# Designing a nanobody against a RelE/StbE toxin

The target, a bacterial RelE/StbE replicon stabilization toxin: MTWTVEWDDRARRELRQLDQQVQRDVLKYFSGRIATGKDPRSFGKPLQHELQGLWRYRIGNYRAICHIDNDHLVVLVVAIGHRRQVYQ

The starting nanobody, numbered sequentially along its chain: QVQLVETGGGLVQPGGSLRLSCTASGFTFSTNAMTWYRQAPGKQRELVAVIASSSGRTNYTDSVRGRFTISRDNTKNMVYLQMNSLKPEDTAVYYCNVVGGSSWGQGTQVTVSS

Here is the predicted structure of the unmutated complex.
Amino acid sequence: MTWTVEWDDRARRELRQLDQQVQRDVLKYFSGRIATGKDPRSFGKPLQHELQGLWRYRIGNYRAICHIDNDHLVVLVVAIGHRRQVYQ
Amino acid sequence: QVQLVETGGGLVQPGGSLRLSCTASGFTFSTNAMTWYRQAPGKQRELVAVIASSSGRTNYTDSVRGRFTISRDNTKNMVYLQMNSLKPEDTAVYYCNVVGGSSWGQGTQVTVSS
């Protein structure tokens, strides 16, 4: 089966607020990685402490916070923002 | 400011059930994914379950899959955790949070003991 990317409501809104080029870069990042067919954990980093169990993906100066659903092969993007905003 | 209030914990025998509730405020609940975490004595807080904002998508850590069910009520700003077939290993303080949130409630203690 093939992995897909789903954008939760907050993350979708946050994505739309980014500059258009950043939006394209983020979308290309995920589509390109998913197209390889590899486990999406291979191109992300597990988060620690209060975000333990979630995954971070780095796209330039931006960070996407994701949950990975192995049962349905979904990468659920739950937040995205500039690295300074994510450290609030 | 974000506030989380967890309730529903208690002392229960192995094999028992509990339903946890979480009331959330201080952010737009209906558009945010919500989580349950737990922390056992001497261990780091770990993710238990995630629920998407509106799609109904849920997921669970392996140790609770098939036994726990996360749900939400966007009209009441509440998230729930139905815990069935409880085991001593589930003993912990349980916390809800919004994804990425740095504010935590007091949690609710779940103790599973014979």

All structures and binding effects here are predictions from evaluating computer-modelled interfaces, not measurements.

## Round 1

Binder V50 rests on target H67, A52 grazes target D8 and L76, and V99 contacts target R10 and V78. Do the mutations V to W at position 50, A to W at position 52 and V to Y at position 99 hurt binding?

Prediction: Yes, they hurt it, so the starting design stays. All three rings reach target L54, but the nanobody shifts and its T31 and N32 lose their hydrogen bonds to target R10. The combined bulk probably displaces CDR1, the first binding loop.

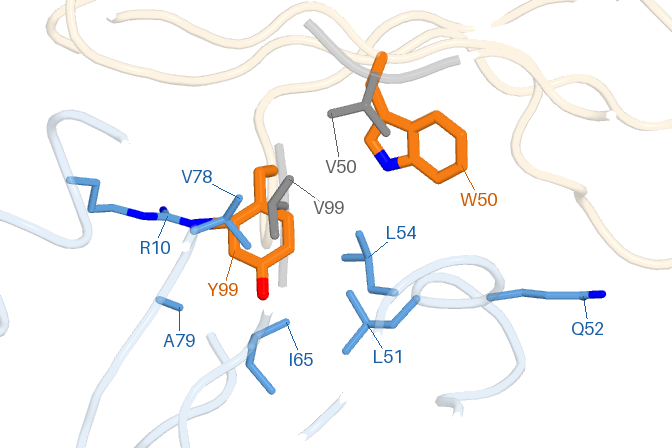
V to Y at position 99 and V to W at position 50, with old side chains gray, new ones orange and target residues, including R10, L54 and V78, blue. Here and below, any dashes link polar atoms that lie close in one sampled model; the text goes by what most predictions agree on, which may be fewer bonds.

## Round 2

Binder T31 touches target D9 and bonds to target R10, while R57 forms salt bridges with target E6 and D69. By your best estimate, do T to K at position 31 and R to N at position 57 strengthen, weaken or preserve binding?

Prediction: They weaken it and are dropped. Binder K31 keeps only the backbone bond to target R10, and N57 hydrogen-bonds to target E6. Losing two salt bridges without compensation may explain the decline.

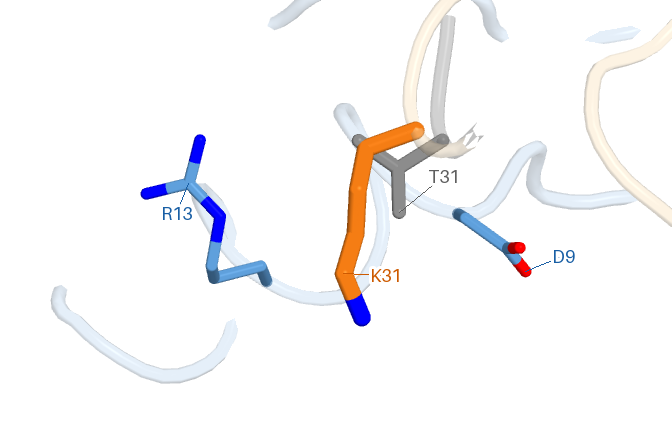
T to K at position 31, beside target D9 and R13.

## Round 3

Binder S55 and R57, in CDR2, both bond to target E6. May I ask whether S to K at position 55 with R to N at position 57 is bad news for binding?

Prediction: Yes, it's bad news, and neither is kept. Binder N57 still reaches target E6, but K55 finds no stable partner and S54 loses its bond to target D9. A nearby positive charge apparently cannot replace well-placed bonds.

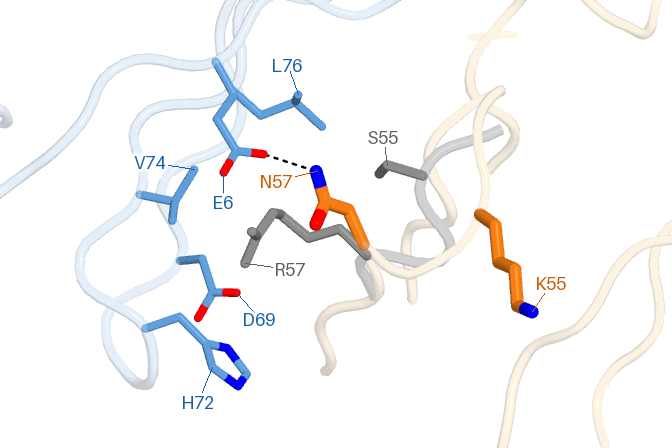
R to N at position 57 and S to K at position 55, near target E6 and D69.

## Round 4

Binder R57 pairs with target E6 and D69, and G100, in CDR3, brushes target L51. What are R to Q at position 57 and G to S at position 100 likely to do to binding?

Prediction: Likely diminish it, so the starting design stands. Binder S100 gains a hydrogen bond to target R10, but neutral Q57 only skims the surface and S55 releases target E6. The losses seem to outweigh the gain.

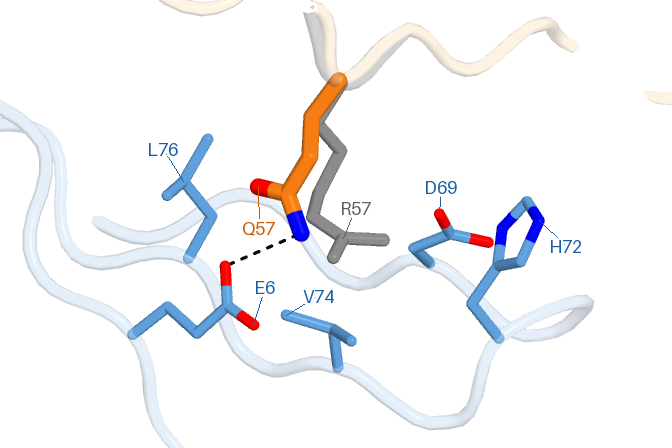
R to Q at position 57, near target E6, D69 and V74.

## Round 5

Binder T31 contacts target D9 and R10, while S102 hardly reaches target Q88. Is the binder worse after T to K at position 31 and S to L at position 102?

Prediction: No, it binds better and becomes the best design so far. Binder K31 keeps the threonine's contacts, and L102 settles against target Y87. Added hydrophobic contact could be responsible, as could a positive charge near acidic target D9.

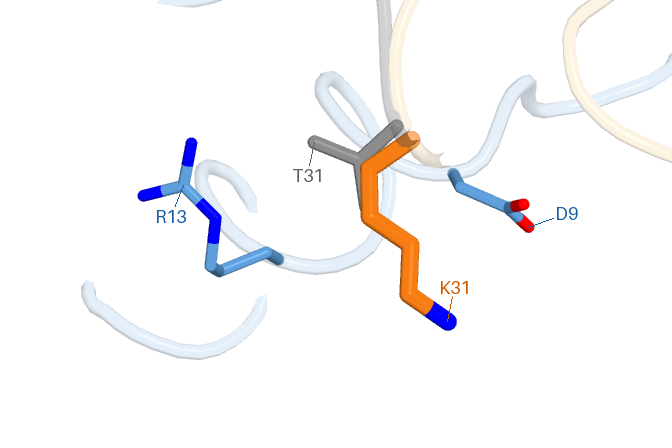
T to K at position 31, with target D9 and R13.

## Round 6

Binder S30 grazes target D9, and S55 hydrogen-bonds to target E6. Do S to M at position 30 and S to L at position 55 hurt binding?

Prediction: Yes, badly, and both are discarded. Binder M30 still only grazes target D9, and L55 makes no lasting contact. Leucine lacks a hydroxyl to offer the glutamate, which plausibly contributes.

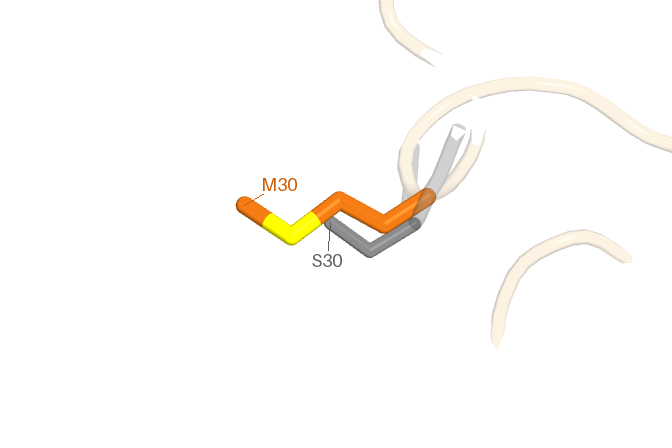
S to M at position 30, with no target residue close enough to draw.

## Round 7

Binder R57 salt-bridges to target E6 and lies against target V74, while L102 leans on target Y87. Would you estimate that R to Q at position 57 and L to Q at position 102 strengthen, weaken or preserve binding?

Prediction: They weaken it greatly, so the round 5 design stays. The nanobody cannot be placed reliably, leaving its contacts unknown. Removing a charge pair and a hydrophobic contact together may cost too much.

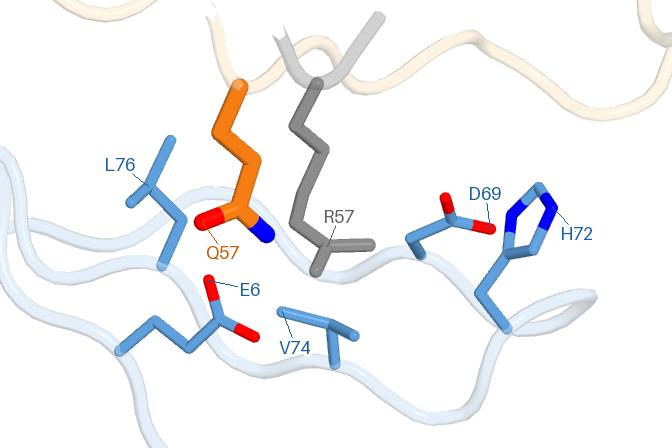
R to Q at position 57, with target E6, H72 and V74.

## Round 8

Binder V50 rests on target H67, S53 hydrogen-bonds to target D8 and D9, and G101 brushes target L51. Are V to I at position 50, S to Y at position 53 and G to S at position 101 bad news for binding?

Prediction: Yes, very bad news, and the set is rejected. No trustworthy arrangement of the complex emerges. One possibility is that tyrosine cannot fit where the small serine bonds to two aspartates.

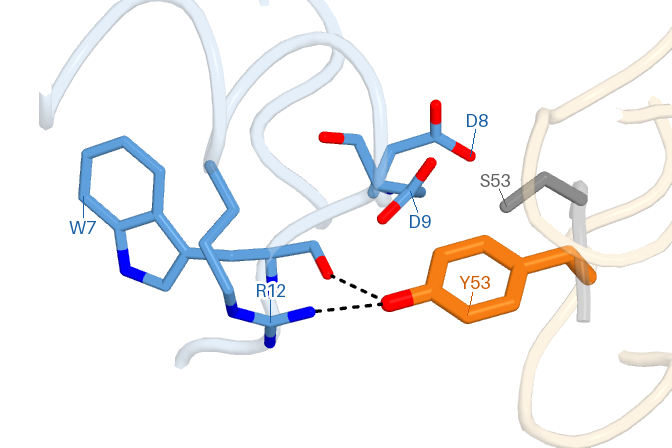
S to Y at position 53, near target W7, D8, D9 and R12.

## Round 9

Binder K31 contacts target D9 and R10, and S53 bonds to target D8 and D9. What are K to V at position 31 and S to I at position 53 likely to do to binding?

Prediction: Likely diminish it sharply, so neither stays. The binding geometry is uncertain. A second failure involving a larger residue at position 53 suggests that serine matters there, though neither round isolates it.

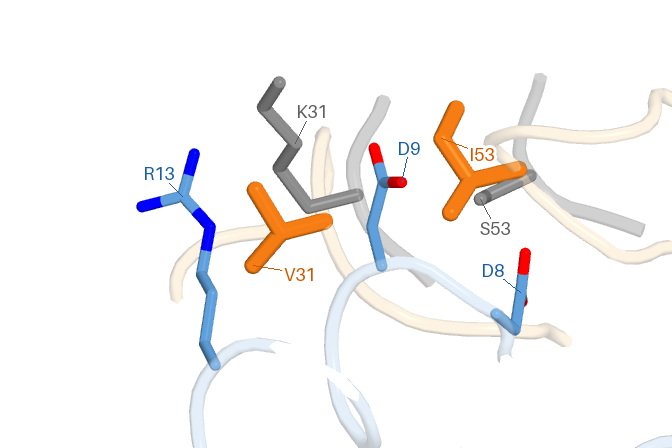
S to I at position 53 and K to V at position 31, near target D8, D9 and R13.

## Round 10

Binder A33 touches target V78, and the backbones of binder A33 and G100 bond to target D8 and Y87, respectively. After A to K at position 33 and G to I at position 100, is the binder worse than the best design so far?

Prediction: Yes, it binds far worse and is set aside. Two large side chains may crowd the interface, but there is no dependable structure to confirm this.

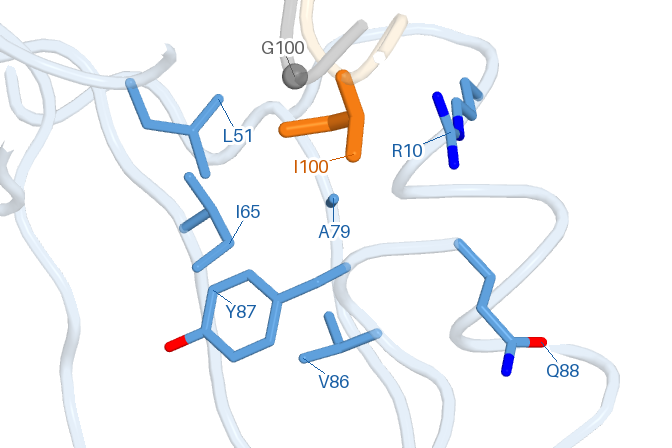
G to I at position 100, near target L51, I65 and Y87.

## Round 11

Binder R57 pairs with target E6, and the G100 backbone bonds to target Y87. Do R to T at position 57 and G to Y at position 100 hurt binding?

Prediction: Yes, they hurt it and are dropped. Binder T57 hydrogen-bonds to target E6, and Y100 lies against target L51, I65 and V86. That packing apparently fails to repay the lost salt bridge and backbone bond.

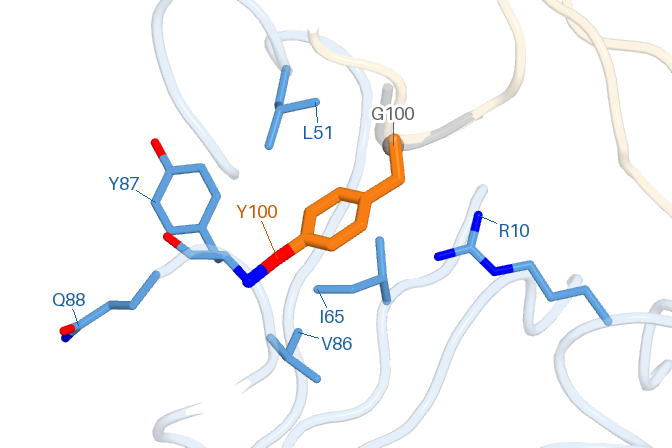
G to Y at position 100, near target L51, I65 and V86.

## Round 12

Binder K31 touches target D9 and R10, and R57 contacts target E6 and V74. What is your estimate: do K to E at position 31 and R to S at position 57 strengthen, weaken or preserve binding?

Prediction: They weaken it, leaving the round 5 design ahead. Binder E31 gains a salt bridge to target R13 but leaves target D9, and S57 scarcely reaches target E6. Repulsion from target D9 and the lost arginine contacts could both contribute.

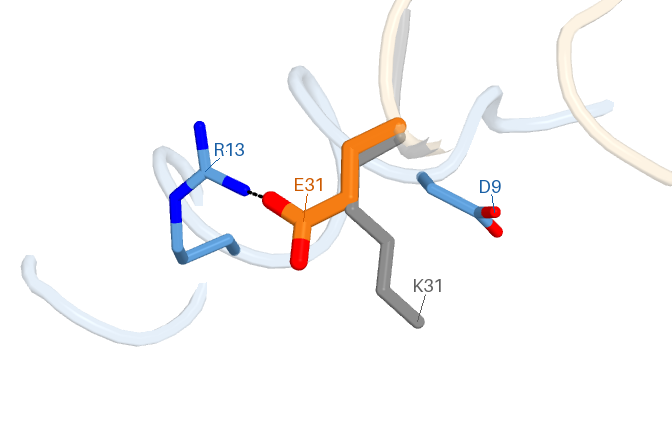
K to E at position 31, beside target D9 and R13.

## Round 13

Binder G100 bonds through its backbone to target Y87, and G101 skims target L51. May I ask whether G to V at position 100 with G to S at position 101 is bad news for binding?

Prediction: No, it's good news, and both carry forward. Binder V100 trades the backbone bond for packing against target I65 and A79, while S101 still only skims target L51. Valine may suit this hydrophobic patch, and replacing two glycines may steady the loop.

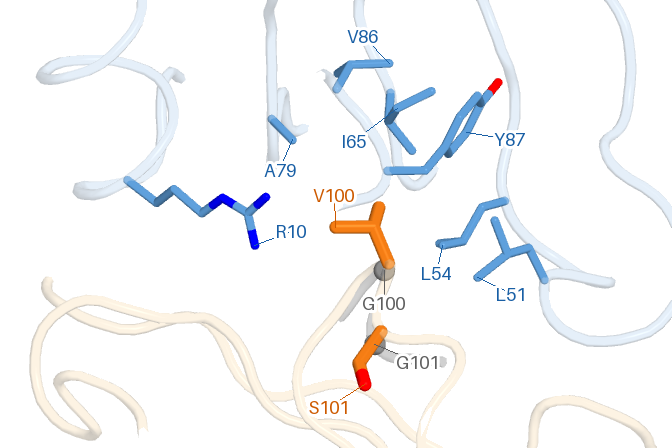
G to V at position 100 and G to S at position 101, near target L51, I65 and A79.

## Round 14

The binder's A33 backbone bonds to target D8, R57 pairs with target E6, and V100 touches target I65 and A79. What are A to S at position 33, R to N at position 57 and V to G at position 100 likely to do to binding?

Prediction: Likely enhance it, and all three are kept. Binder S33 adds a side-chain hydrogen bond to target D8, N57 rests on target H72, and G100 makes only glancing contacts. Binder S54 now bonds to target E6, and K31 moves its backbone bond from target R10 to D9. This rearranged network may offset the lost salt bridge, unlike in rounds 2 and 3.

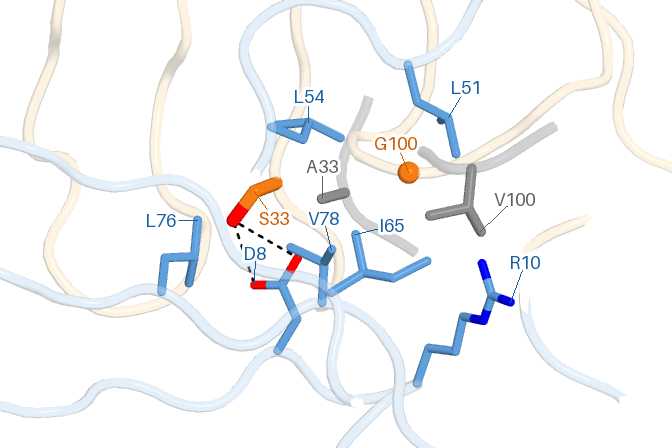
V to G at position 100 and A to S at position 33, near target D8, I65 and V78.

## Round 15

Binder S54 touches target E6 and bonds to it through the backbone, while T58 grazes target D69 and H72. Is the binder worse after S to H at position 54 and T to N at position 58?

Prediction: Yes, it binds far worse, so both are discarded. Binder H54 bonds to target D9 instead, N58 stays peripheral, and S55 also loses its backbone bond to target E6. The loop's loosened hold on that glutamate is a plausible cause.

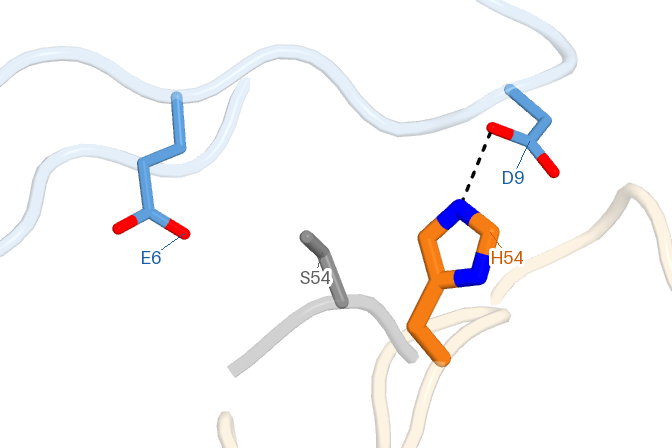
S to H at position 54, with target E6 and D9.

## Round 16

Binder K31 bonds to the backbone of target D9, while N59 rests on target H67 and hydrogen-bonds to target D69 and D71. Do K to N at position 31 and N to K at position 59 hurt binding?

Prediction: Yes, severely, and neither is kept. The complex is too uncertain for contacts to explain why. Despite its complementary charge, lysine may be unable to reproduce the shorter asparagine's bonds.

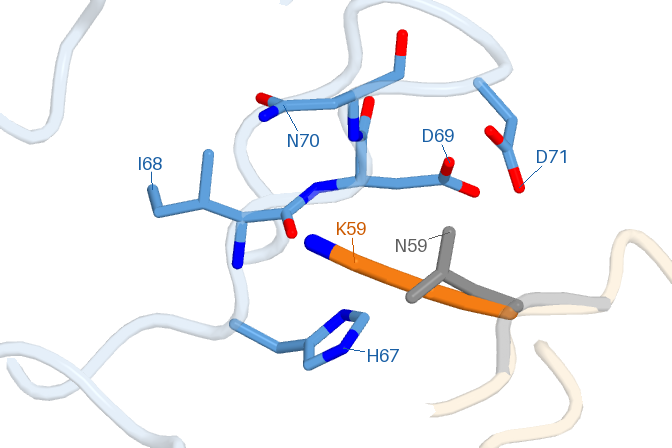
N to K at position 59, laid onto the earlier design's pose near target H67, D69 and D71.

## What does this target want from a binder?

The best design overall comes from round 14: QVQLVETGGGLVQPGGSLRLSCTASGFTFSKNSMTWYRQAPGKQRELVAVIASSSGNTNYTDSVRGRFTISRDNTKNMVYLQMNSLKPEDTAVYYCNVVGSLSWGQGTQVTVSS

It differs from the start by K31, S33, N57, S101 and L102, and is predicted to bind far better, with a confidently modelled interface.

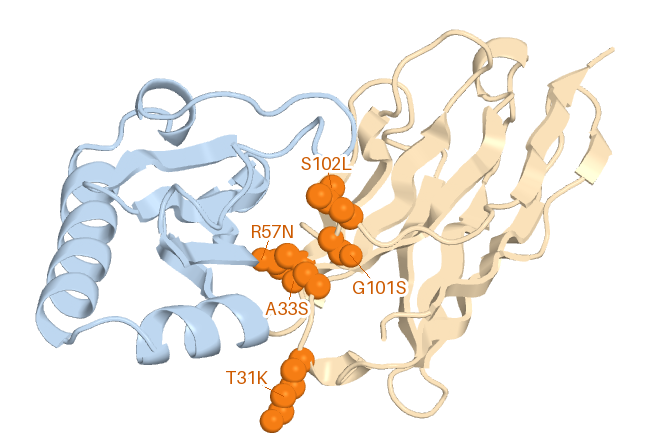
The final complex, with the target pale blue, the binder pale orange and side chains that differ from the start as orange spheres.

The predictions favor small hydrogen-bonding residues facing the target's acidic groups: binder S33 and S53 at target D8, S54 and S55 at target E6, and N59 at target D69 and D71. Binder K31 contacts target D9, and R65 salt-bridges to target D71. Replacing binder R57 succeeds only alongside the other round 14 mutations.

They also favor moderate hydrophobic side chains: binder V50 on target H67, V99 on target L54 and V78, and L102, in the final model, on target E50 and L51. The binder's framework residues Y37, L47 and W104 hold the target loop from E50 to G53.

Since every round combines mutations, individual effects remain inferences. Still, the predictions argue against enlarging binder serines 53 to 55, loading positions 50, 52 and 99 with aromatic rings together, or giving up established polar bonds without gaining others.